The target is the ascorbate-specific EIIA component of a phosphotransferase system from Lachnospiraceae, and the sequence used here may be just one domain of it. The binder is a nanobody.

Target sequence: MICTRVIEEVKDYQSAIKMTCDILEEKGAVNHTYYQAILDNIEKYGGYFYLGKGICMPHAKTEDGAIKSGMCVLMVKNKVRFFNNQVRVFITIAAKGEMEHFKNLHRIANFCNDEEKMKRLEEIKDEKELLELIGE

Starting nanobody: EVQLVESGGGVVQPGRSLRLSCAASGFEIGLFRMHWVRQAPGKGLEWIGNINIIGRTIYNPSLKSLVTISRDDSTNTLYLQMNSLRAEDTAIYYCARDPVWGGEIEYWGKGTLVTVSS

Here is the predicted structure of the unmutated complex.
Amino acid sequence: MICTRVIEEVKDYQSAIKMTCDILEEKGAVNHTYYQAILDNIEKYGGYFYLGKGICMPHAKTEDGAIKSGMCVLMVKNKVRFFNNQVRVFITIAAKGEMEHFKNLHRIANFCNDEEKMKRLEEIKDEKELLELIGE
Amino acid sequence: EVQLVESGGGVVQPGRSLRLSCAASGFEIGLFRMHWVRQAPGKGLEWIGNINIIGRTIYNPSLKSLVTISRDDSTNTLYLQMNSLRAEDTAIYYCARDPVWGGEIEYWGKGTLVTVSS
């Protein structure tokens, strides 16, 4: 399951991650503890899920509140500071089964490495366009 | 089953270049952050660098100008290119797989020995 959101701005990266976790919880992919688990991992490991190109991939361990495999893609038009990086896209994932997890990782890797899609991302106006771009 | 097998080590003369390979099986190498680490005789582990799922590389600052990490997803192989080898580069070189969530490195190869000697 893939959910998308496009917003103009958000207070900080914690708020962006919280929004994605709330959406995943509403869809039944995570429980209420998943958000804090991600924050705890950031405190322990730093900015480990920053992928590059203004994109990061917040996640925690399966045992930290993942119920079903799912993905929430949040685009914030006014970039958000995350450590030494400016982030426009938060791709929060939950992994429950190995096969679904790998499918989501393939989708993310292919998306981030597709230069045409990265150019189109700059022109995304709404959630529908973002969903179509990720789903291609 | 997850396996990592390093190869390409051996005896080389100072100043030469060498490319090490890490053949992965049991998983897709492009879906994980992968590391190169080395251990010189009588010393601790030294992190060389990593490559993440979108191909971004990060290197130990002390080695940055001497090494290059790359990956070939079609052959499921990780590479370490080393240039201008010195005697202090003599070590066992390991590739390692990082968990997706950013924890402790959990899978290691057996290593390949590089000896830099006249």

The site combines target loop residues between Y48 and T62 with helical ones, including Y45, F102, L105, H106 and C112. Numbering runs sequentially along each chain, with no antibody scheme applied. All structures and effects on binding are computed, not measured. Each step changes the best nanobody so far, called the parent sequence.

## Step 1: G102→F

What does a phenylalanine do in place of the binder's G102, in CDR3? Predicted binding stays about the same. The glycine only grazes target Y45 and Y48, while the ring rests against Y48. That extra contact brings no clear benefit, and the change is not kept.

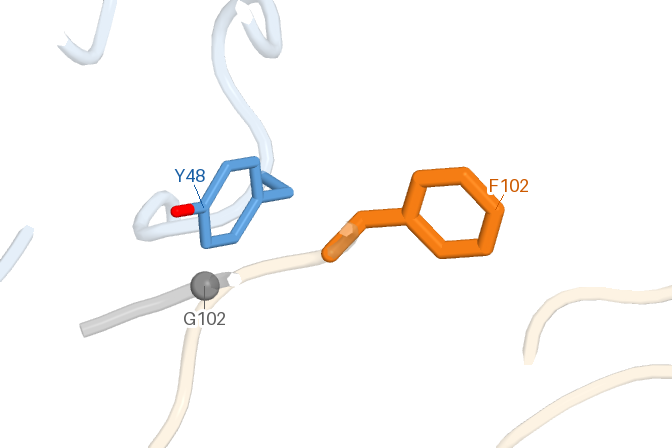
G102→F beside target Y48, with the old side chain in gray, the new one in orange and the target in blue. In every panel, a dashed line is a polar contact in that particular model; the text counts only contacts that most of the models share.

## Step 2: G103→F

How does the same change fare next door, as G103→F? By the model, this variant is about as likely to bind as the parent sequence. A faint touch on target Y45 becomes packing against N41, Y45 and Y48, but covering more surface is evidently not enough. The glycine stays.

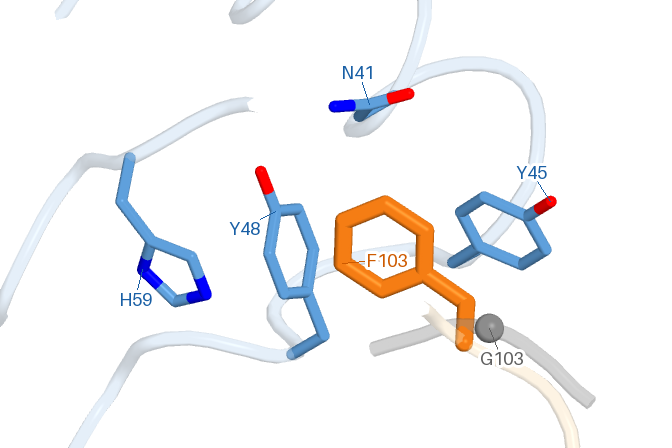
G103→F with target N41, Y45, Y48 and H59.

## Step 3: I54→W

What happens with I54→W, in CDR2? The nanobody is predicted to bind far more weakly, and the change is dropped. Isoleucine sits against target L51, G52 and C112, where a loop meets a helix. With tryptophan, the model cannot place the binder reliably, perhaps because the double ring is too bulky for that junction.

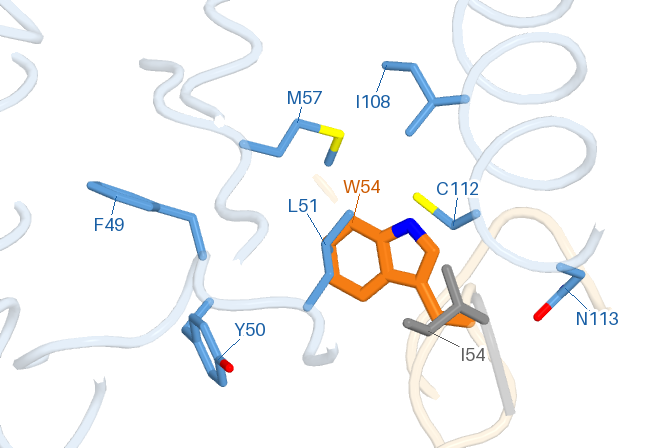
I54→W laid onto the parent sequence's pose, near target Y50, L51, I108 and C112.

## Step 4: I53→L + I54→L

Can leucines stand in for both CDR2 isoleucines? The result is expected to be a much weaker binder, so neither is kept. Both still touch target L51, but position 53 trades target M57 for A109, and position 54 loses target G52. Binder L31 also comes off target F102. Leucine has the same volume but branches farther from the backbone, which suggests that shape matters, though this pair cannot show at which position.

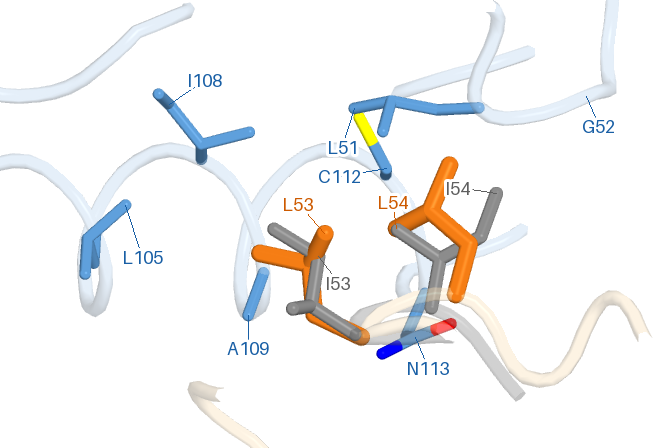
I53→L + I54→L with target L51, G52, A109 and C112.

## Step 5: I54→V

What about the smaller valine at binder position 54? Binding is predicted to weaken, and isoleucine remains. Valine holds on to target L51 and C112 but no longer reaches G52. It branches as isoleucine does, yet with one carbon fewer it probably fills the space less well.

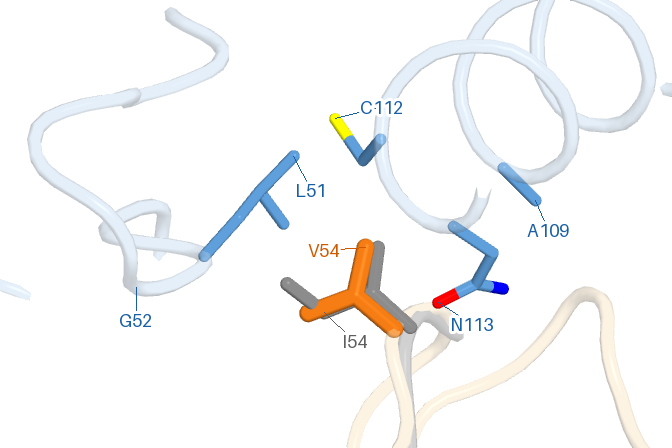
I54→V with target L51, G52 and C112.

## Step 6: R33→I

How does R33→I, which removes a charge from CDR1, turn out? It makes the nanobody less likely to bind, by the model, and is set aside. The arginine's hydrogen bond to the backbone of target Y48 gives way to isoleucine packing against target M57, and the binder shifts.

Binder N50 and N52 gain hydrogen bonds to the target backbone, and binder F32 reaches target L105. However, binder E28, L31 and W101 lose contacts with target H106, L105 and K61, respectively. The arginine may help set the orientation of the whole nanobody.

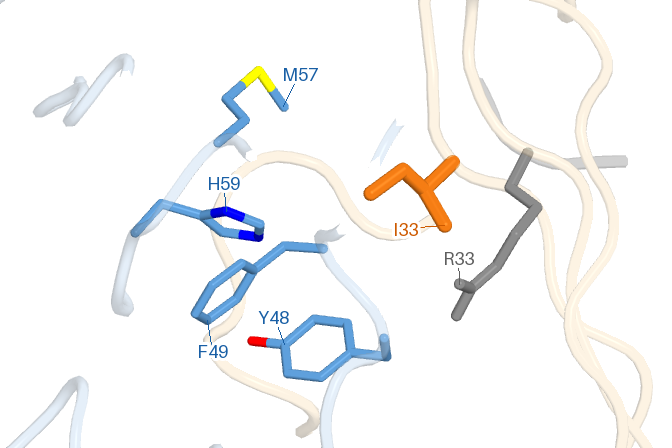
R33→I with target Y48, F49, M57 and H59.

## Step 7: I54→L

What does I54→L do alone? It is predicted to bind much more weakly and is discarded. Where isoleucine lies against target L51, G52 and C112, leucine yields no dependable pose. This change could by itself account for the loss in step 4, and it suggests that position 54 needs a branch close to the backbone.

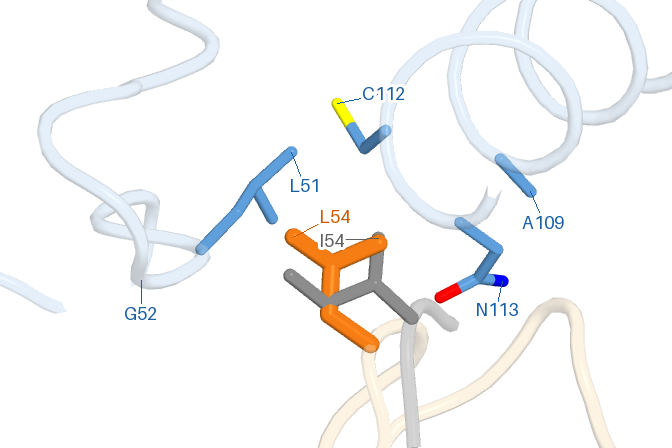
I54→L with target L51, G52, A109 and C112.

## Step 8: G102→V

Does G102→V make a difference in CDR3? The variant is expected to be neither a stronger nor a weaker binder. Valine replaces glycine's light contacts with packing against target Y45 and K61. Binder W101 also settles against target H59, and binder E104 hydrogen-bonds to target Y45. These gains leave the flat result unexplained, and the parent sequence stands.

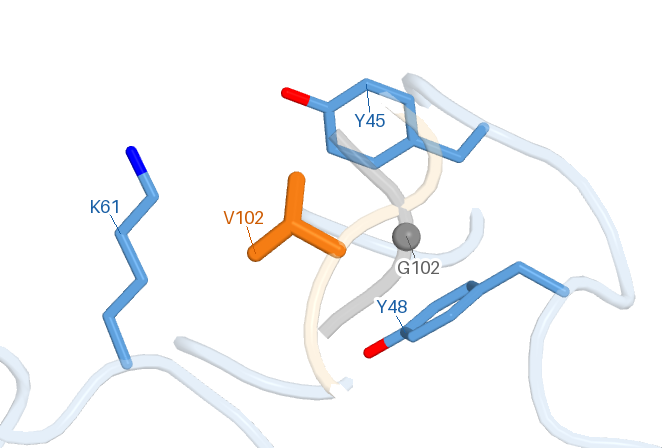
G102→V with target Y45, Y48 and K61.

## Step 9: I54→R

What if binder I54 becomes arginine? By the model, binding is far less likely, so the change goes no further. No reliable pose emerges. A long, charged side chain is presumably a poor match for the largely nonpolar patch at target L51, G52 and C112.

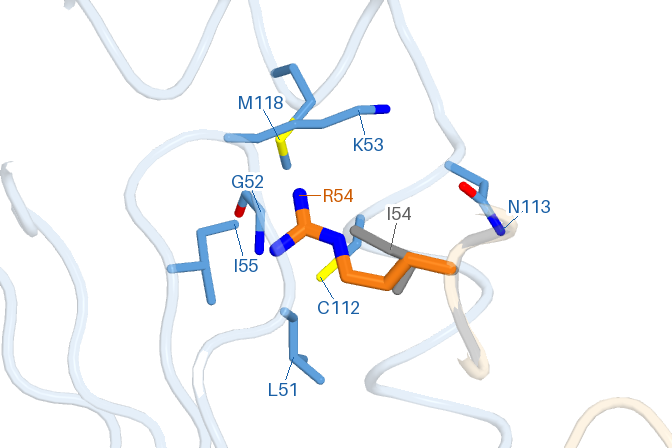
I54→R laid onto the parent sequence's pose, near target L51, G52, K53 and C112.

## Step 10: I54→Y + V100→H

How do I54→Y in CDR2 and V100→H in CDR3 fare together? The pair is expected to make a far weaker binder and is not kept. In the parent sequence, I54 meets the patch around target L51, while V100 touches target H59 and hydrogen-bonds to it through its own backbone. The variant's placement is too uncertain for contacts to be read. Earlier steps make tyrosine a suspect, but histidine's share is unknown.

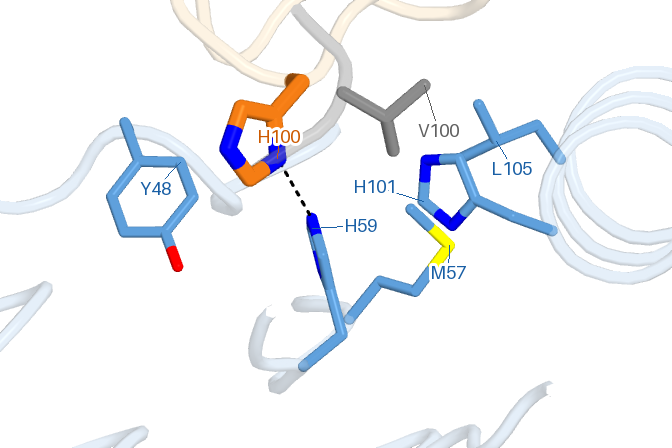
V100→H with target Y48, M57, H59, H101 and L105.

## Step 11: G103→M

What does a flexible methionine do at binder position 103? Predicted binding is essentially unchanged. Methionine lies against target Y45 and Y48, where glycine only brushes Y45, and binder W101 gains packing with target H59. As with phenylalanine, filling this space seems to add little, so the glycine is retained.

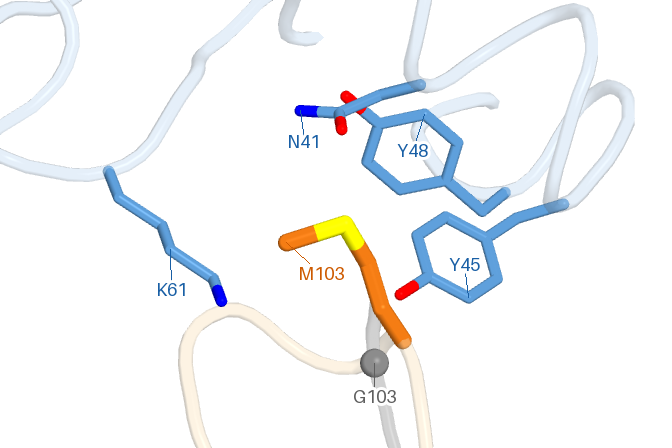
G103→M with target N41, Y45, Y48 and K61.

## Step 12: W101→Q

What follows when CDR3's W101 becomes glutamine? The nanobody is predicted to bind about as tightly as before. The backbone hydrogen bond to target H59 survives, while the one to Y48 and the packing against K61 go. Glutamine leans on H59 and hydrogen-bonds to target H101, and binder E104 forms a salt bridge with target K44. Gains and losses may cancel, and tryptophan stays.

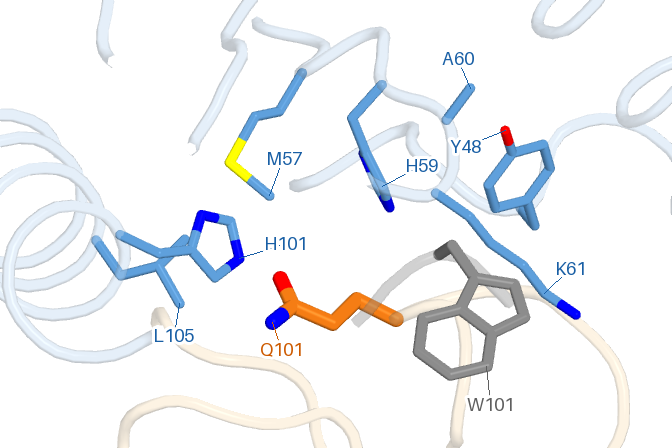
W101→Q with target Y48, H59, K61 and H101.

## Step 13: E28→N + L31→I

What comes of changing two CDR1 residues, E28→N + L31→I? This design is predicted to bind more tightly and becomes the parent sequence. Asparagine rests against target H106, to which glutamate makes a hydrogen bond, and isoleucine keeps leucine's contacts with target F102, L105 and H106.

Farther away, binder I54 reaches target K53, and binder V100 gains packing with target E98 and a backbone hydrogen bond to target H101. The nanobody may sit better along the helix, but neither change can be credited alone.

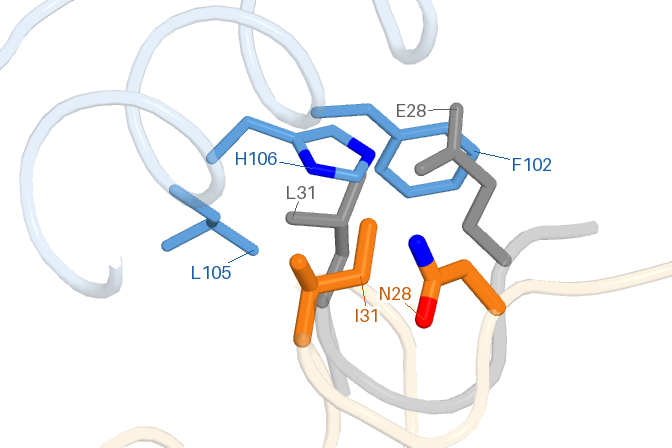
E28→N + L31→I with target F102, L105 and H106.

## Step 14: R56→Y

How does CDR2 respond to R56→Y? The variant is more likely to bind, by the model, and tyrosine is carried forward. Arginine lies against target Y50, whereas tyrosine covers target L51 and G52, and binder I54 gives up its G52 contact in this prediction. A flat, uncharged ring plausibly suits this loop, where glycine leaves the backbone accessible.

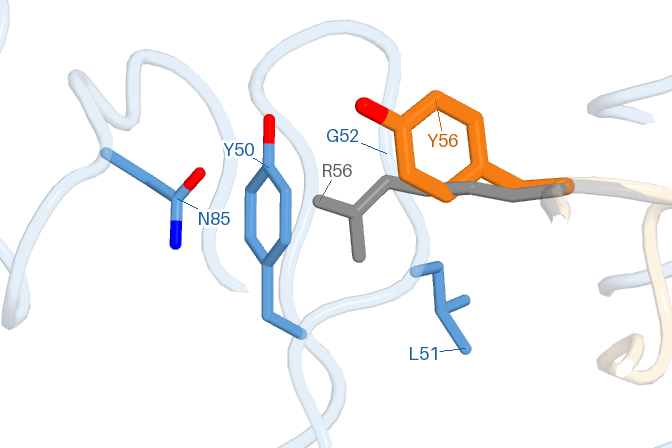
R56→Y with target Y50, L51, G52 and N85.

## Step 15: P99→S

Does P99→S, in CDR3, matter? It is expected to give a stronger binder, and it joins the parent sequence. Neither residue makes a lasting contact with the target, and binder W101 loses a contact with target G97, so the contacts do not explain the gain. Removing proline's backbone constraint might let the loop settle more comfortably.

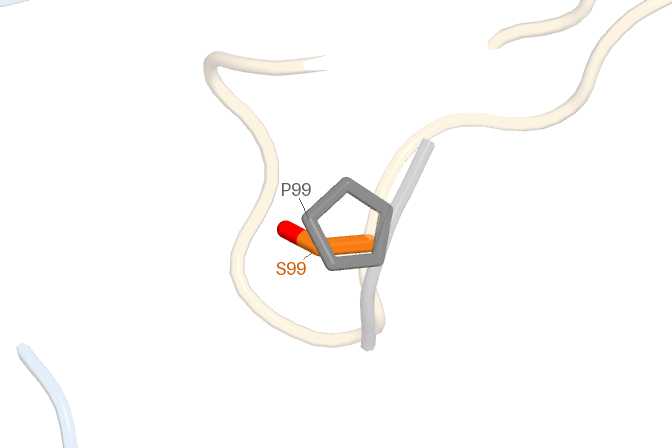
P99→S, with no target residue close enough to be drawn.

## Step 16: N52→M

What is the effect of N52→M, in CDR2? Predicted binding is much weaker, so asparagine stays. Both residues touch target L51, but methionine loses the hydrogen bond to its backbone. Binder R33 also loses its bond to the backbone of target Y48. Nonpolar contact apparently cannot replace these polar links.

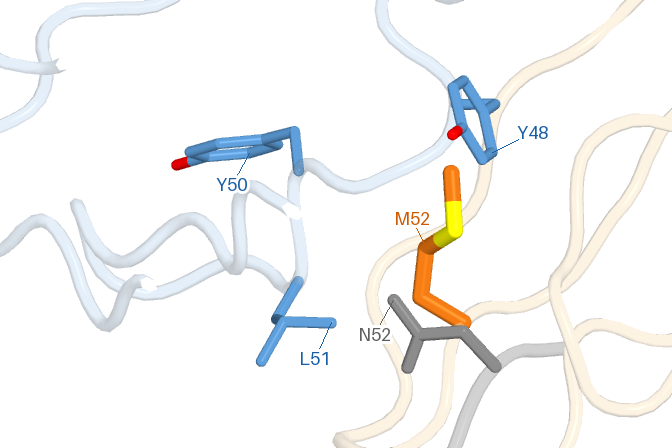
N52→M with target Y48, Y50 and L51.

## Step 17: W101→F

What about a smaller ring in CDR3, through W101→F? The model finds binding about equally likely, and the change is not adopted. Phenylalanine keeps the backbone hydrogen bond to target H59 and the contacts with K61 and H101, while trading packing against T62 for H59. Together with the glutamine result, this suggests that the backbone matters more here than the side chain.

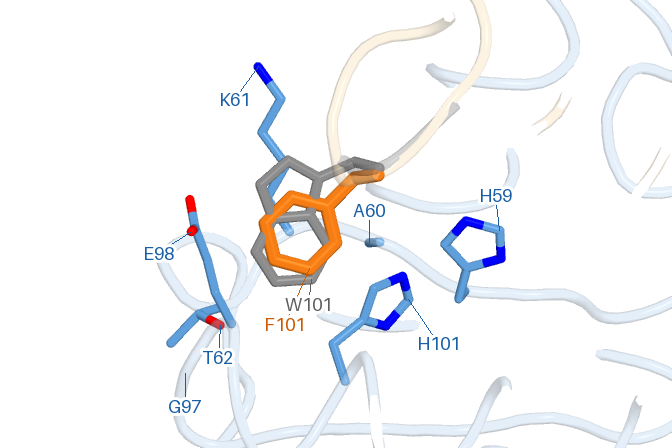
W101→F with target H59, K61, T62 and H101.

## Step 18: V100→L + E104→M

How does V100→L + E104→M play out in CDR3? The nanobody is predicted to bind more weakly, and both changes are dropped. Leucine keeps valine's contacts with target E98 and F102 and its backbone bond to target H101, and adds packing against that histidine. Methionine hardly reaches target Y45, which glutamate rests against, and binder W101 moves from target T62 to A60. The looser Y45 contact may contribute, but the two changes cannot be separated.

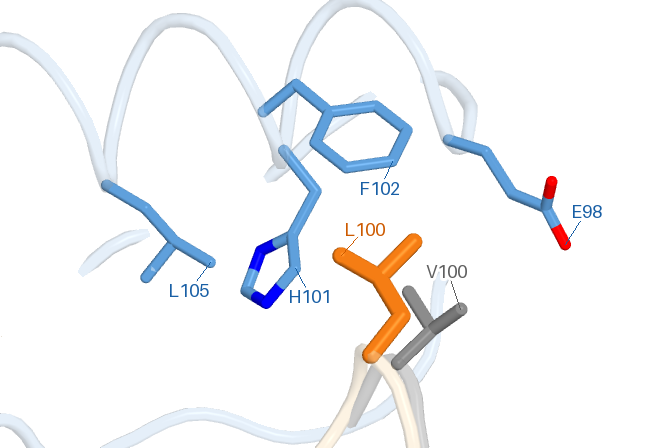
V100→L with target E98, H101, F102 and L105.

## What this target wants

The best design carries E28→N + L31→I + R56→Y + P99→S. It is predicted to bind far more tightly than the starting nanobody, and its interface is modelled with confidence.

Final nanobody: EVQLVESGGGVVQPGRSLRLSCAASGFNIGIFRMHWVRQAPGKGLEWIGNINIIGYTIYNPSLKSLVTISRDDSTNTLYLQMNSLRAEDTAIYYCARDSVWGGEIEYWGKGTLVTVSS

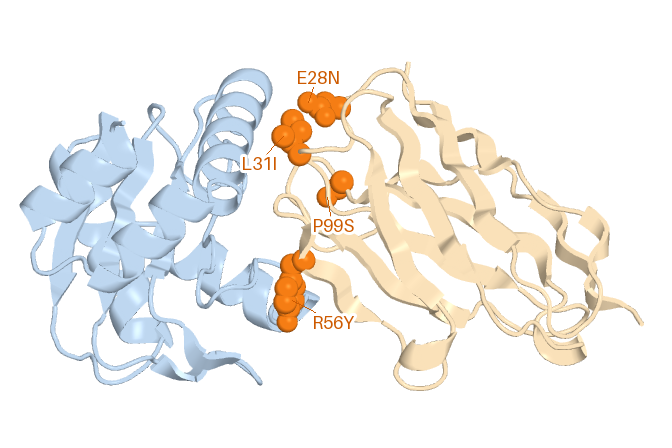
The whole final complex, with the target in pale blue, the binder in pale orange and the side chains that differ from the start as orange spheres.

Along the target loop from Y48 to K53, the predictions favor hydrogen bonds to the backbone alongside closely fitted packing. Binder R33 and N52 supply the bonds, while I53, I54 and an aromatic Y56 gather around target L51. On the helix, they favor hydrophobic side chains at binder positions 31, 32 and 100 against target F102, with I31 supported only in combination with N28.

In CDR3, the predictions prefer serine to proline at position 99. Position 101 accepts tryptophan, phenylalanine or glutamine, each keeping its backbone bond to target H59, and larger residues at binder positions 102 and 103 add contacts without a clear predicted gain.

The changes to avoid, by the model, are nonpolar replacements for binder R33 or N52, the pair V100→L + E104→M, and replacing I54. That position appears to need isoleucine's particular size and branching, since even valine and leucine are predicted to weaken binding.